# Mutating an antibody Fv against the SMARCAL1 HARP domain

The target is a HARP domain of bovine SMARCAL1 (SWI/SNF-related matrix-associated actin-dependent regulator of chromatin subfamily A-like protein 1).

Target sequence: VVGSQQGRCIRNGERFQVKIGYNEALIAVFKSLPSRSYDPATKTWNFSMTDYGPLMKAAQRLPGITLQPLE

Starting Fv: VH: QVQLVESGGGVVRPGRSLRLSCAASGFTFSSYAMNWVRQAPGKGLEWVAYILHSSLLIYYRDSVKGRFTISRDDSKNTLYLQMNSLRTEDTAVYYCARVFDPGPYSPLSGLSMDVWGLGTTVTVSS VL: DIVMTQSPLSLSVTPGEPASISCRSSQSLVSLNGENQLDWYLQKPGHSPQLLIYLASNRFSGVPDRFSGSGSGTEYTLKISRVEAEDVGVYYCMQDLQYPLTFGQGTKLEIK

The predicted pose of the binder on its target:
Amino acid sequence: VVGSQQGRCIRNGERFQVKIGYNEALIAVFKSLPSRSYDPATKTWNFSMTDYGPLMKAAQRLPGITLQPLE
Amino acid sequence: QVQLVESGGGVVRPGRSLRLSCAASGFTFSSYAMNWVRQAPGKGLEWVAYILHSSLLIYYRDSVKGRFTISRDDSKNTLYLQMNSLRTEDTAVYYCARVFDPGPYSPLSGLSMDVWGLGTTVTVSS
Amino acid sequence: DIVMTQSPLSLSVTPGEPASISCRSSQSLVSLNGENQLDWYLQKPGHSPQLLIYLASNRFSGVPDRFSGSGSGTEYTLKISRVEAEDVGVYYCMQDLQYPLTFGQGTKLEIK
Repeated sequence: VVGSQQGRCIRNGERFQVKIGYNEALIAVFKSLPSRSYDPATKTWNFSMTDYGPLMKAAQRLPGITLQPLE
Repeated sequence: QVQLVESGGGVVRPGRSLRLSCAASGFTFSSYAMNWVRQAPGKGLEWVAYILHSSLLIYYRDSVKGRFTISRDDSKNTLYLQMNSLRTEDTAVYYCARVFDPGPYSPLSGLSMDVWGLGTTVTVSS
Repeated sequence: DIVMTQSPLSLSVTPGEPASISCRSSQSLVSLNGENQLDWYLQKPGHSPQLLIYLASNRFSGVPDRFSGSGSGTEYTLKISRVEAEDVGVYYCMQDLQYPLTFGQGTKLEIK
């Protein structure tokens, strides 16, 4: 797939973080999720597991992005 | 100039349907999240529904879930609210509102609404 | 749902005098990032609402500097340092920490 960004999710207890490069459309998804949290020191976003389903569903619809699901 | 104009309001009996439209102009509609907010006669403001760009995330207040459907057609710069099974309690002026985003890197972004339409009146009475 | 309670519900002010409006939430509005997720809106008579203050203390573009917001946690205040005739209307606080978004019941400001 031409121009695809690859990322993945990492679970930490009842939360998970998303590891991916900058993507403006995906950041808008992050900002609309109720459990959103942004760590400015590491420039990463993390969420409650309750937002995992909605986040993955939205990301699957974004062109040029592939997020590997949690193990 | 940035503008939102609602239409489609009217007087209907309980149980009927209406579809509201909100025409956007003067900004890149497809880049913005949108809300519907309503105000019953003589009452305060009440949030109804939210939709993200590309319809990627949608949220409703509980009292309208299953009855109302928010949607958007980005090619027509138009936001919609399909209202089915209308009840007298749905009587209100309905506003569409644009969600303000101070920047893509700002974690301070909320769901604040910086541009509001003029409103369209929905009356549900027997 | 987060319940937002405003006081007073009605306020009559002599032009040039200060005004203060309080908003209390049923739970903290502080996000995991430490942001106070509270807005203030003004609805002038016959008009749709307009944004005044976002994230508790940030003045929206074009809003006069006589308007200021403050507060944290569950208690927030909107202050107008010198009320003018154009400030008449109903003021609403709103939380956007969680869905559903919820508004206070409104505070009507009138000129004495």

The target site combines a helical face (Ala28, Val29, Lys31, Ser32), a loop and strand running from Leu33 to Tyr38, nearby Trp45, and a second helix bearing Ala58 and Arg61. Numbering is sequential along each chain, with no antibody scheme.

All structures and mutation effects here are computed, not measured. Each mutant is built from and compared with the incumbent, the best design so far.

## 1. Heavy-chain P107Y

Pro107 in CDR-H3 rests against target Tyr38. With P107Y, the Fv is predicted to bind more strongly, and it becomes the incumbent. Tyrosine keeps that contact, plausibly offering Tyr38 a broader surface, while heavy-chain Tyr59 now meets target Pro34.

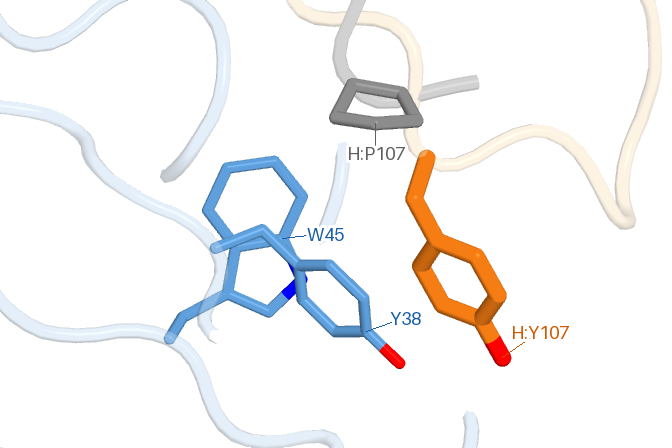
Heavy-chain P107Y beside target Tyr38 and Trp45, with the old side chain gray, the new one orange and target residues blue. These views use one predicted model apiece and draw its polar contacts as dashes; the text goes by what most predictions agree on, which may be fewer bonds.

## 2. Heavy-chain G103E

Gly103 in CDR-H3 has no consistent target partner. Were the Fv to take on G103E, the expected result would be better binding, so the mutation stays. Glu103 makes a backbone hydrogen bond to target Lys31, suggesting that it helps position the loop.

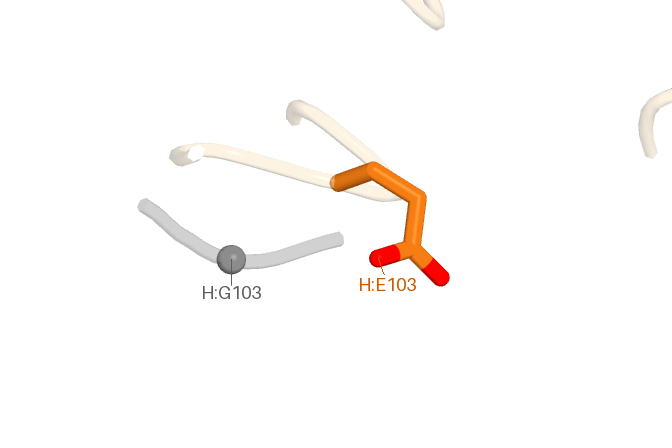
Heavy-chain G103E, with the old binder laid onto the new pose and no target residue close enough to draw.

## 3. Heavy-chain S109Q

Ser109 in CDR-H3 touches target Lys31 and hydrogen-bonds to target Arg36. The computed verdict on S109Q is a loss. Glutamine touches both but drops the hydrogen bond, and heavy-chain Tyr107 loses contact with target Trp45. The longer side chain may crowd this spot.

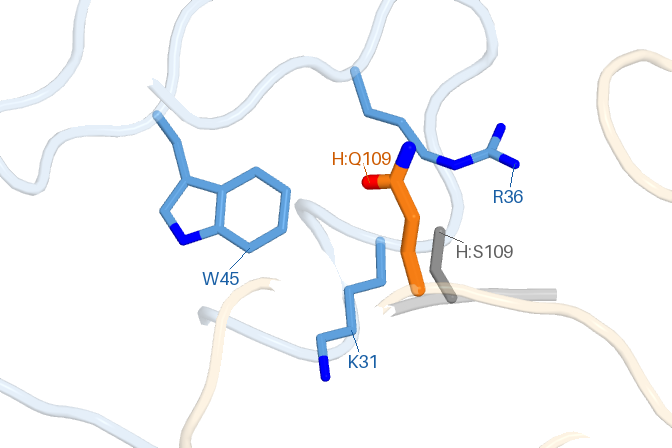
Heavy-chain S109Q with target Lys31, Arg36 and Trp45.

## 4. Heavy-chain L52T/P104D/Y107M

Leu52 in CDR-H2 covers target Ala28 and Val29. In CDR-H3, Pro104 grazes target Tyr22 and Lys31, and Tyr107 lies against target Tyr38 and Trp45. This mutant goes down as a greatly impaired binder in the prediction. The pose changes and none of the new residues holds a contact, but the blame cannot be apportioned.

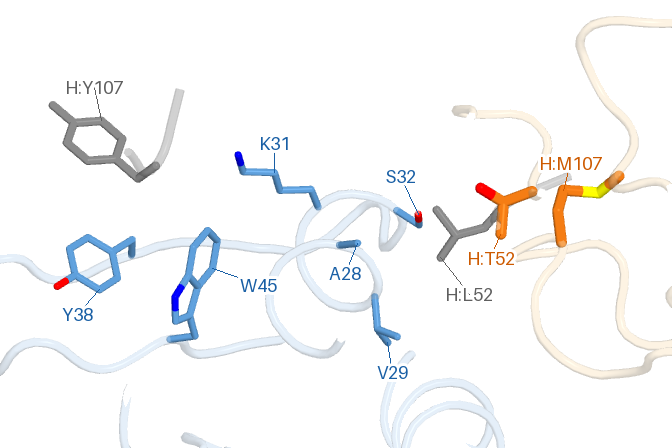
Heavy-chain L52T/Y107M with target Ala28, Val29, Lys31, Ser32, Tyr38 and Trp45.

## 5. Heavy-chain S54Y

Ser54 in CDR-H2 makes a backbone hydrogen bond to target Arg61. The model suggests that S54Y leaves affinity about where it was, so the incumbent stands. The bond survives, presumably because it needs no particular side chain.

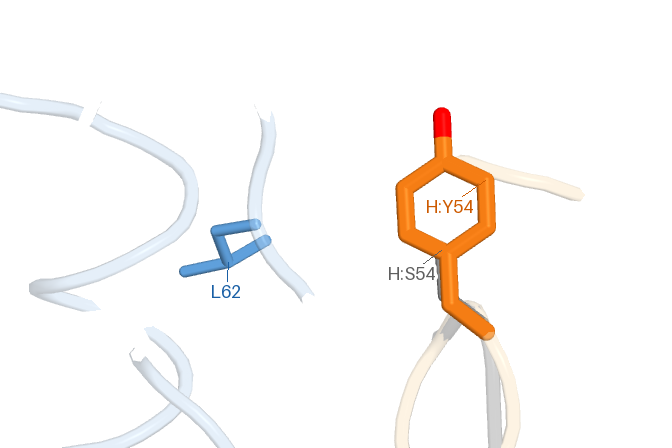
Heavy-chain S54Y with target Leu62.

## 6. Light-chain N33D

Asn33 in CDR-L1 touches target Tyr38 and hydrogen-bonds to its backbone. If N33D were made, predicted binding would be severely compromised. Aspartate keeps both contacts and adds a bond to target Ser37, although heavy-chain Tyr59 leaves target Pro34. The contacts hardly explain the drop; partly burying a charge may be costly.

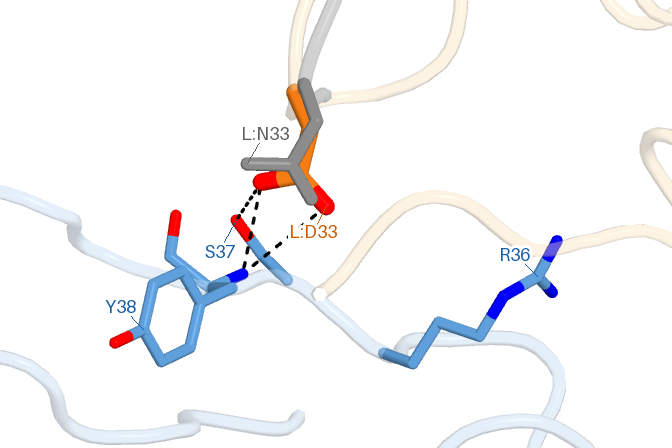
Light-chain N33D with target Arg36, Ser37 and Tyr38.

## 7. Heavy-chain S106Y

Ser106 in CDR-H3 forms a backbone hydrogen bond to target Lys31. With S106Y, the Fv is expected to bind about as strongly, and the mutation is not kept. Tyrosine preserves the bond and reaches target Tyr38, to no apparent net benefit.

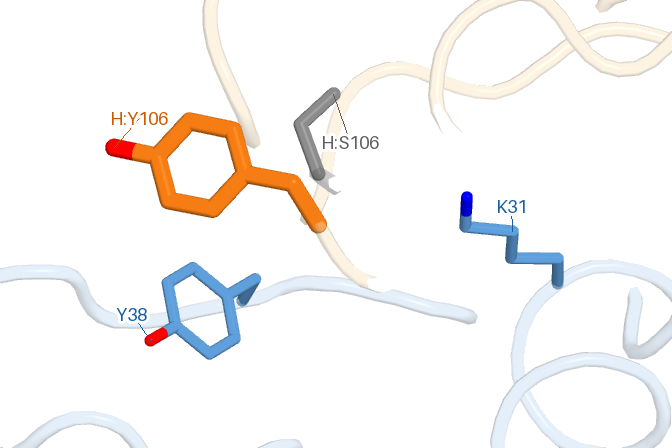
Heavy-chain S106Y with target Lys31 and Tyr38.

## 8. Heavy-chain Y107F

Tyr107 sits against target Tyr38 and Trp45. Were it phenylalanine, the modelled result would be essentially unchanged binding, so tyrosine stays. Both ring contacts persist, implying that the hydroxyl adds little.

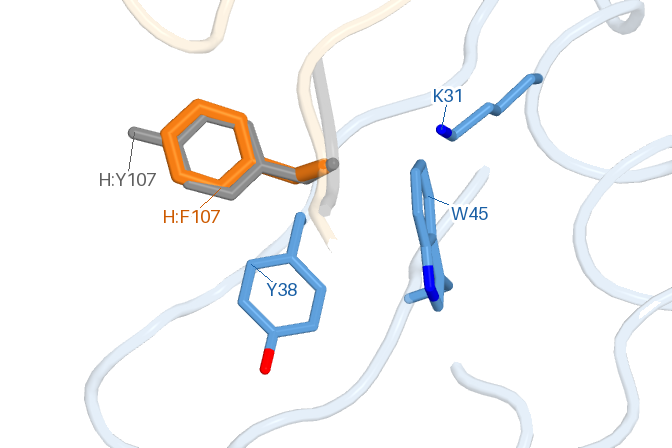
Heavy-chain Y107F with target Lys31, Tyr38 and Trp45.

## 9. Heavy-chain Y105G

Tyr105 in CDR-H3 only brushes target Tyr22. The computed verdict on Y105G is a gain, making this the incumbent. Glycine lightly touches target Tyr22, Glu24, Ile27 and Lys31. With no firm new contact, the benefit may come from shedding an underused ring or freeing the backbone.

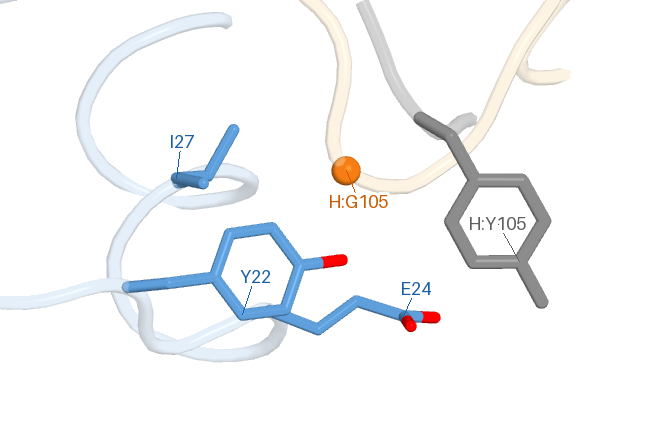
Heavy-chain Y105G with target Tyr22, Glu24 and Ile27.

## 10. Heavy-chain H53R/P102L and light-chain L32T

Heavy-chain His53 touches target Ala25 and bonds to its backbone, heavy-chain Pro102 has no lasting contact, and light-chain Leu32 leans on target Ser37. This mutant enters as a predicted improvement, and all three mutations carry forward.

Arg53 and Thr32 merely skim the target, and Leu102 holds no contact. Light-chain Leu97 gains a backbone hydrogen bond to target Arg36, so the effect may be indirect. No single mutation can be credited.

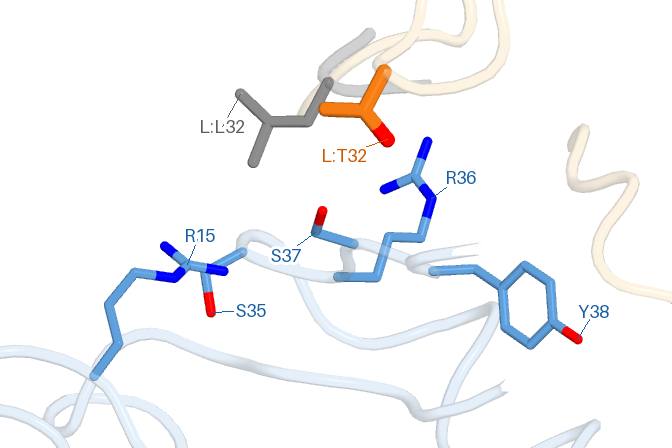
Light-chain L32T with target Arg15, Ser35, Arg36, Ser37 and Tyr38.

## 11. Heavy-chain Y50L/S54Q/D101Q

Tyr50 hydrogen-bonds to target Ser32, Ser54 bonds to target Arg61, and Asp101 forms a salt bridge with target Lys31. The model suggests that this combination leaves affinity far lower. All three interactions vanish, and a new salt bridge from heavy-chain Arg53 to target Glu24 apparently cannot compensate. The individual costs are not separated here.

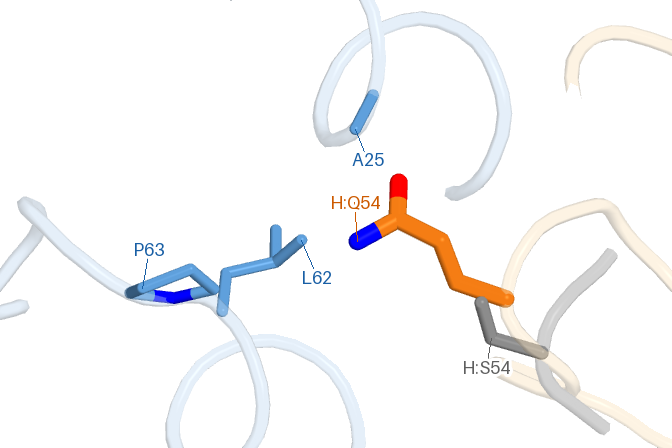
Heavy-chain S54Q with target Ala25, Leu62 and Pro63.

## 12. Heavy-chain S106D

Ser106 still has its backbone bond to target Lys31. If S106D were made, modelled binding would suffer badly. That bond remains, while light-chain Leu97 loses its bond to target Arg36. Since tyrosine is tolerated here, charge is a likelier culprit than size, perhaps through repulsion from heavy-chain Asp101 and Glu103.

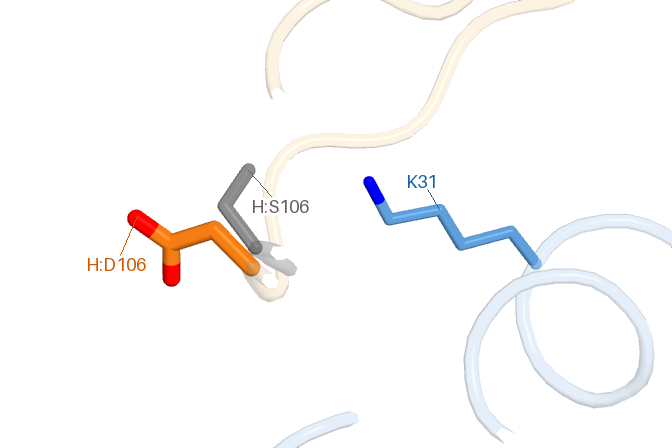
Heavy-chain S106D with target Lys31.

## 13. Heavy-chain D101Y

Asp101 in CDR-H3 pairs with target Lys31. With D101Y, the Fv is predicted to bind far less strongly. Tyrosine just grazes target Ala28, and both the salt bridge and the bond from heavy-chain Glu103 to that lysine disappear. Lost charge or added bulk could be responsible.

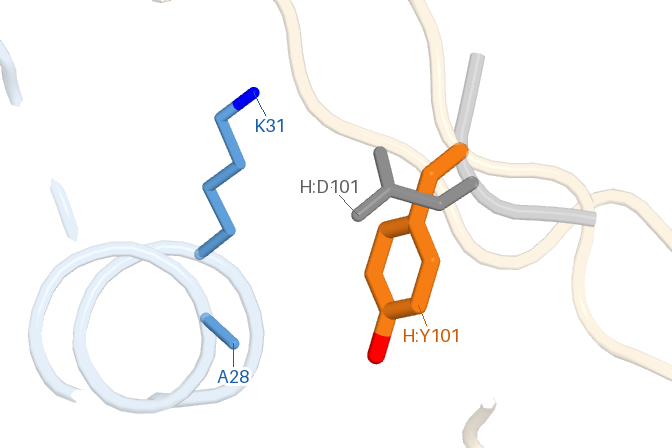
Heavy-chain D101Y with target Ala28 and Lys31.

## 14. Heavy-chain S109A

Ser109 touches target Lys31 and Arg36, hydrogen-bonding to the latter. Were it alanine, the expected result would be little change in binding, so serine stays. Alanine retains both neighbors without the bond, suggesting that glutamine's problem in mutant 3 is size.

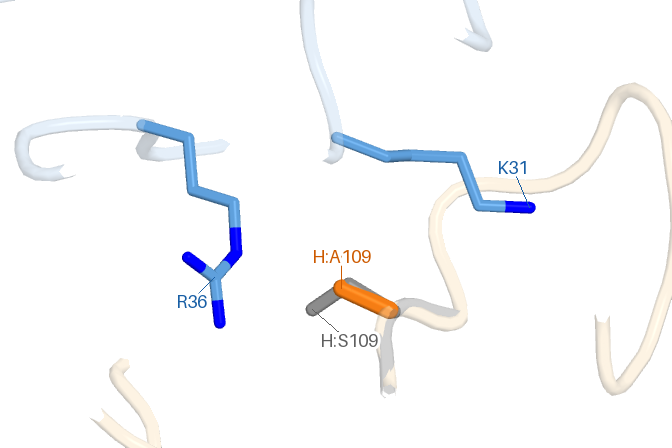
Heavy-chain S109A with target Lys31 and Arg36.

## 15. Heavy-chain D101N

Asp101, the salt-bridge partner of target Lys31, becomes a neutral amide of similar size. The computed verdict is a large loss. Asparagine holds no target contact, and heavy-chain Glu103 again loses its bond to the lysine. Together with D101Y, this points to the negative charge as what matters.

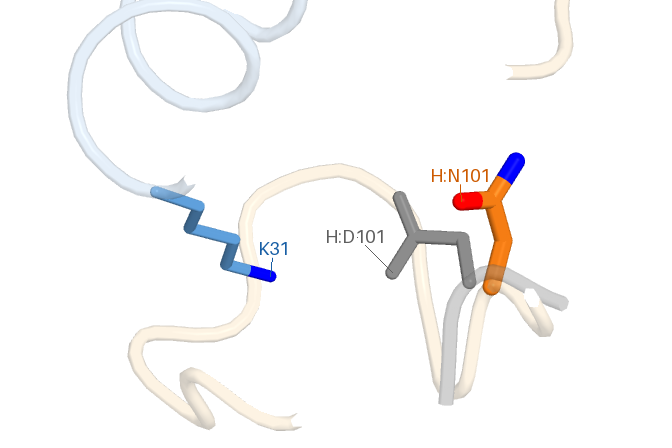
Heavy-chain D101N with target Lys31.

## 16. Heavy-chain L52T/Y107M/S109Y

Leu52 contacts target Ala28 and Val29, Tyr107 target Tyr38 and Trp45, and Ser109 target Lys31 and Arg36. The prediction marks this mutant as an impaired binder.

Met107 keeps its partners and Tyr109 reaches target Trp45, but Thr52 only brushes target Ser32. Heavy-chain Leu56 and Leu57 also leave target Val29. Poorer hydrophobic coverage is a plausible cause, though no mutation is isolated.

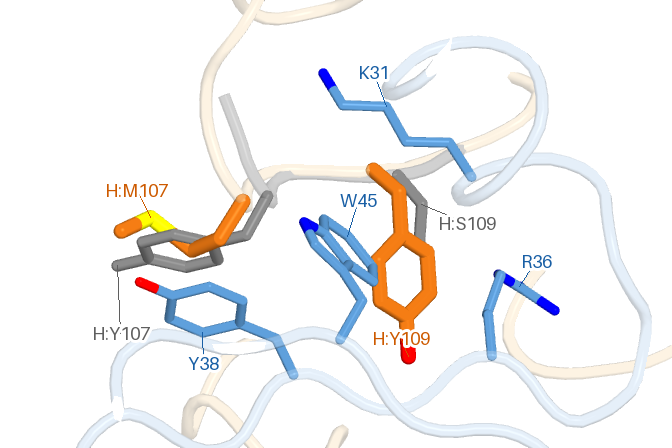
Heavy-chain Y107M/S109Y with target Lys31, Arg36, Tyr38 and Trp45.

## 17. Heavy-chain E103G/Y107P and light-chain T32L

These mutations restore starting residues. Heavy-chain Glu103 bonds to target Lys31, heavy-chain Tyr107 meets target Tyr38 and Trp45, and light-chain Thr32 skims target Arg36 through Tyr38. If all three were reverted, predicted binding would be roughly untouched, so the incumbent stands.

Gly103 keeps the backbone bond, Pro107 touches target Tyr38 and Leu32 regains target Ser37, while the heavy-chain Asp101 salt bridge disappears. The contacts do not explain the tie. The earlier gains, and the value of that bridge, may depend on context.

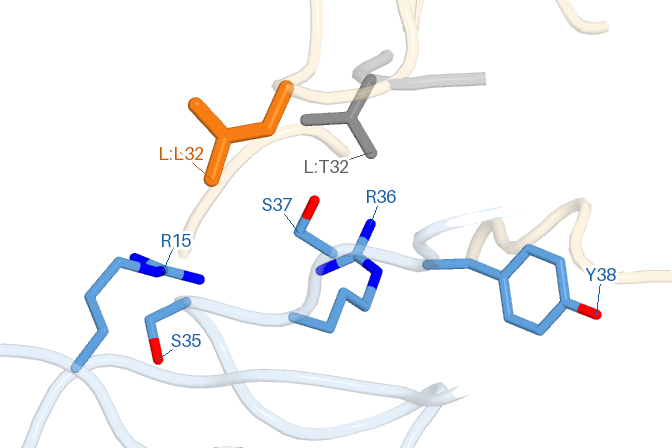
Light-chain T32L with target Arg15, Ser35, Arg36, Ser37 and Tyr38.

## What this target wants from a binder

The best design is mutant 10, carrying heavy-chain H53R/P102L/G103E/Y105G/P107Y and light-chain L32T. It is predicted to bind far better than the start, with a confidently modelled interface.

Final Fv: VH: QVQLVESGGGVVRPGRSLRLSCAASGFTFSSYAMNWVRQAPGKGLEWVAYILRSSLLIYYRDSVKGRFTISRDDSKNTLYLQMNSLRTEDTAVYYCARVFDLEPGSYLSGLSMDVWGLGTTVTVSS VL: DIVMTQSPLSLSVTPGEPASISCRSSQSLVSTNGENQLDWYLQKPGHSPQLLIYLASNRFSGVPDRFSGSGSGTEYTLKISRVEAEDVGVYYCMQDLQYPLTFGQGTKLEIK

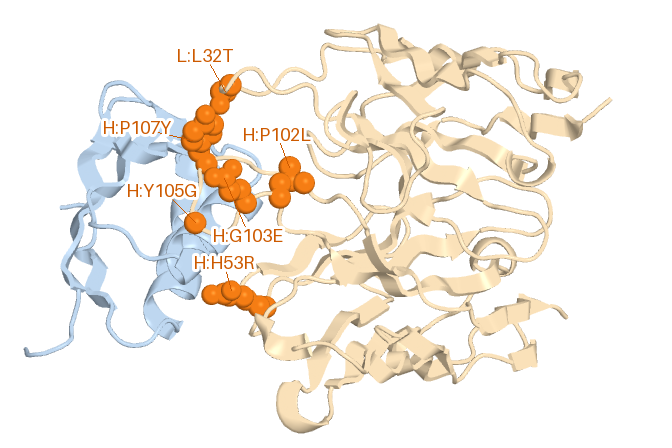
The final complex, with the target pale blue, the binder pale orange and side chains that differ from the start as orange spheres.

The predictions favor a CDR-H3 that surrounds target Lys31, with aspartate at heavy-chain 101 and backbone hydrogen bonds from heavy-chain 103, 106 and 108. In that loop they prefer glycine to tyrosine at 105, and serine or alanine at 109. Tyrosine or phenylalanine at 107 suits target Tyr38 and Trp45, though mutant 17 suggests that an aromatic ring is not indispensable.

Around this core, the favored design lays heavy-chain Leu52, Leu56 and Leu57 over the hydrophobic patch at target Val29. Heavy-chain Tyr50 and light-chain Tyr99 hydrogen-bond to target Ser32, and neutral light-chain Asn33 bonds to the backbone of target Tyr38.

The predictions disfavor neutralizing heavy-chain Asp101 and probably bulk at heavy-chain 109. Replacing heavy-chain Tyr50 or Leu52 also looks risky, though that evidence comes only from combinations. Despite the site's lysine and arginines, acids need careful placement: aspartate at heavy-chain 106 or light-chain 33 sharply lowers predicted binding.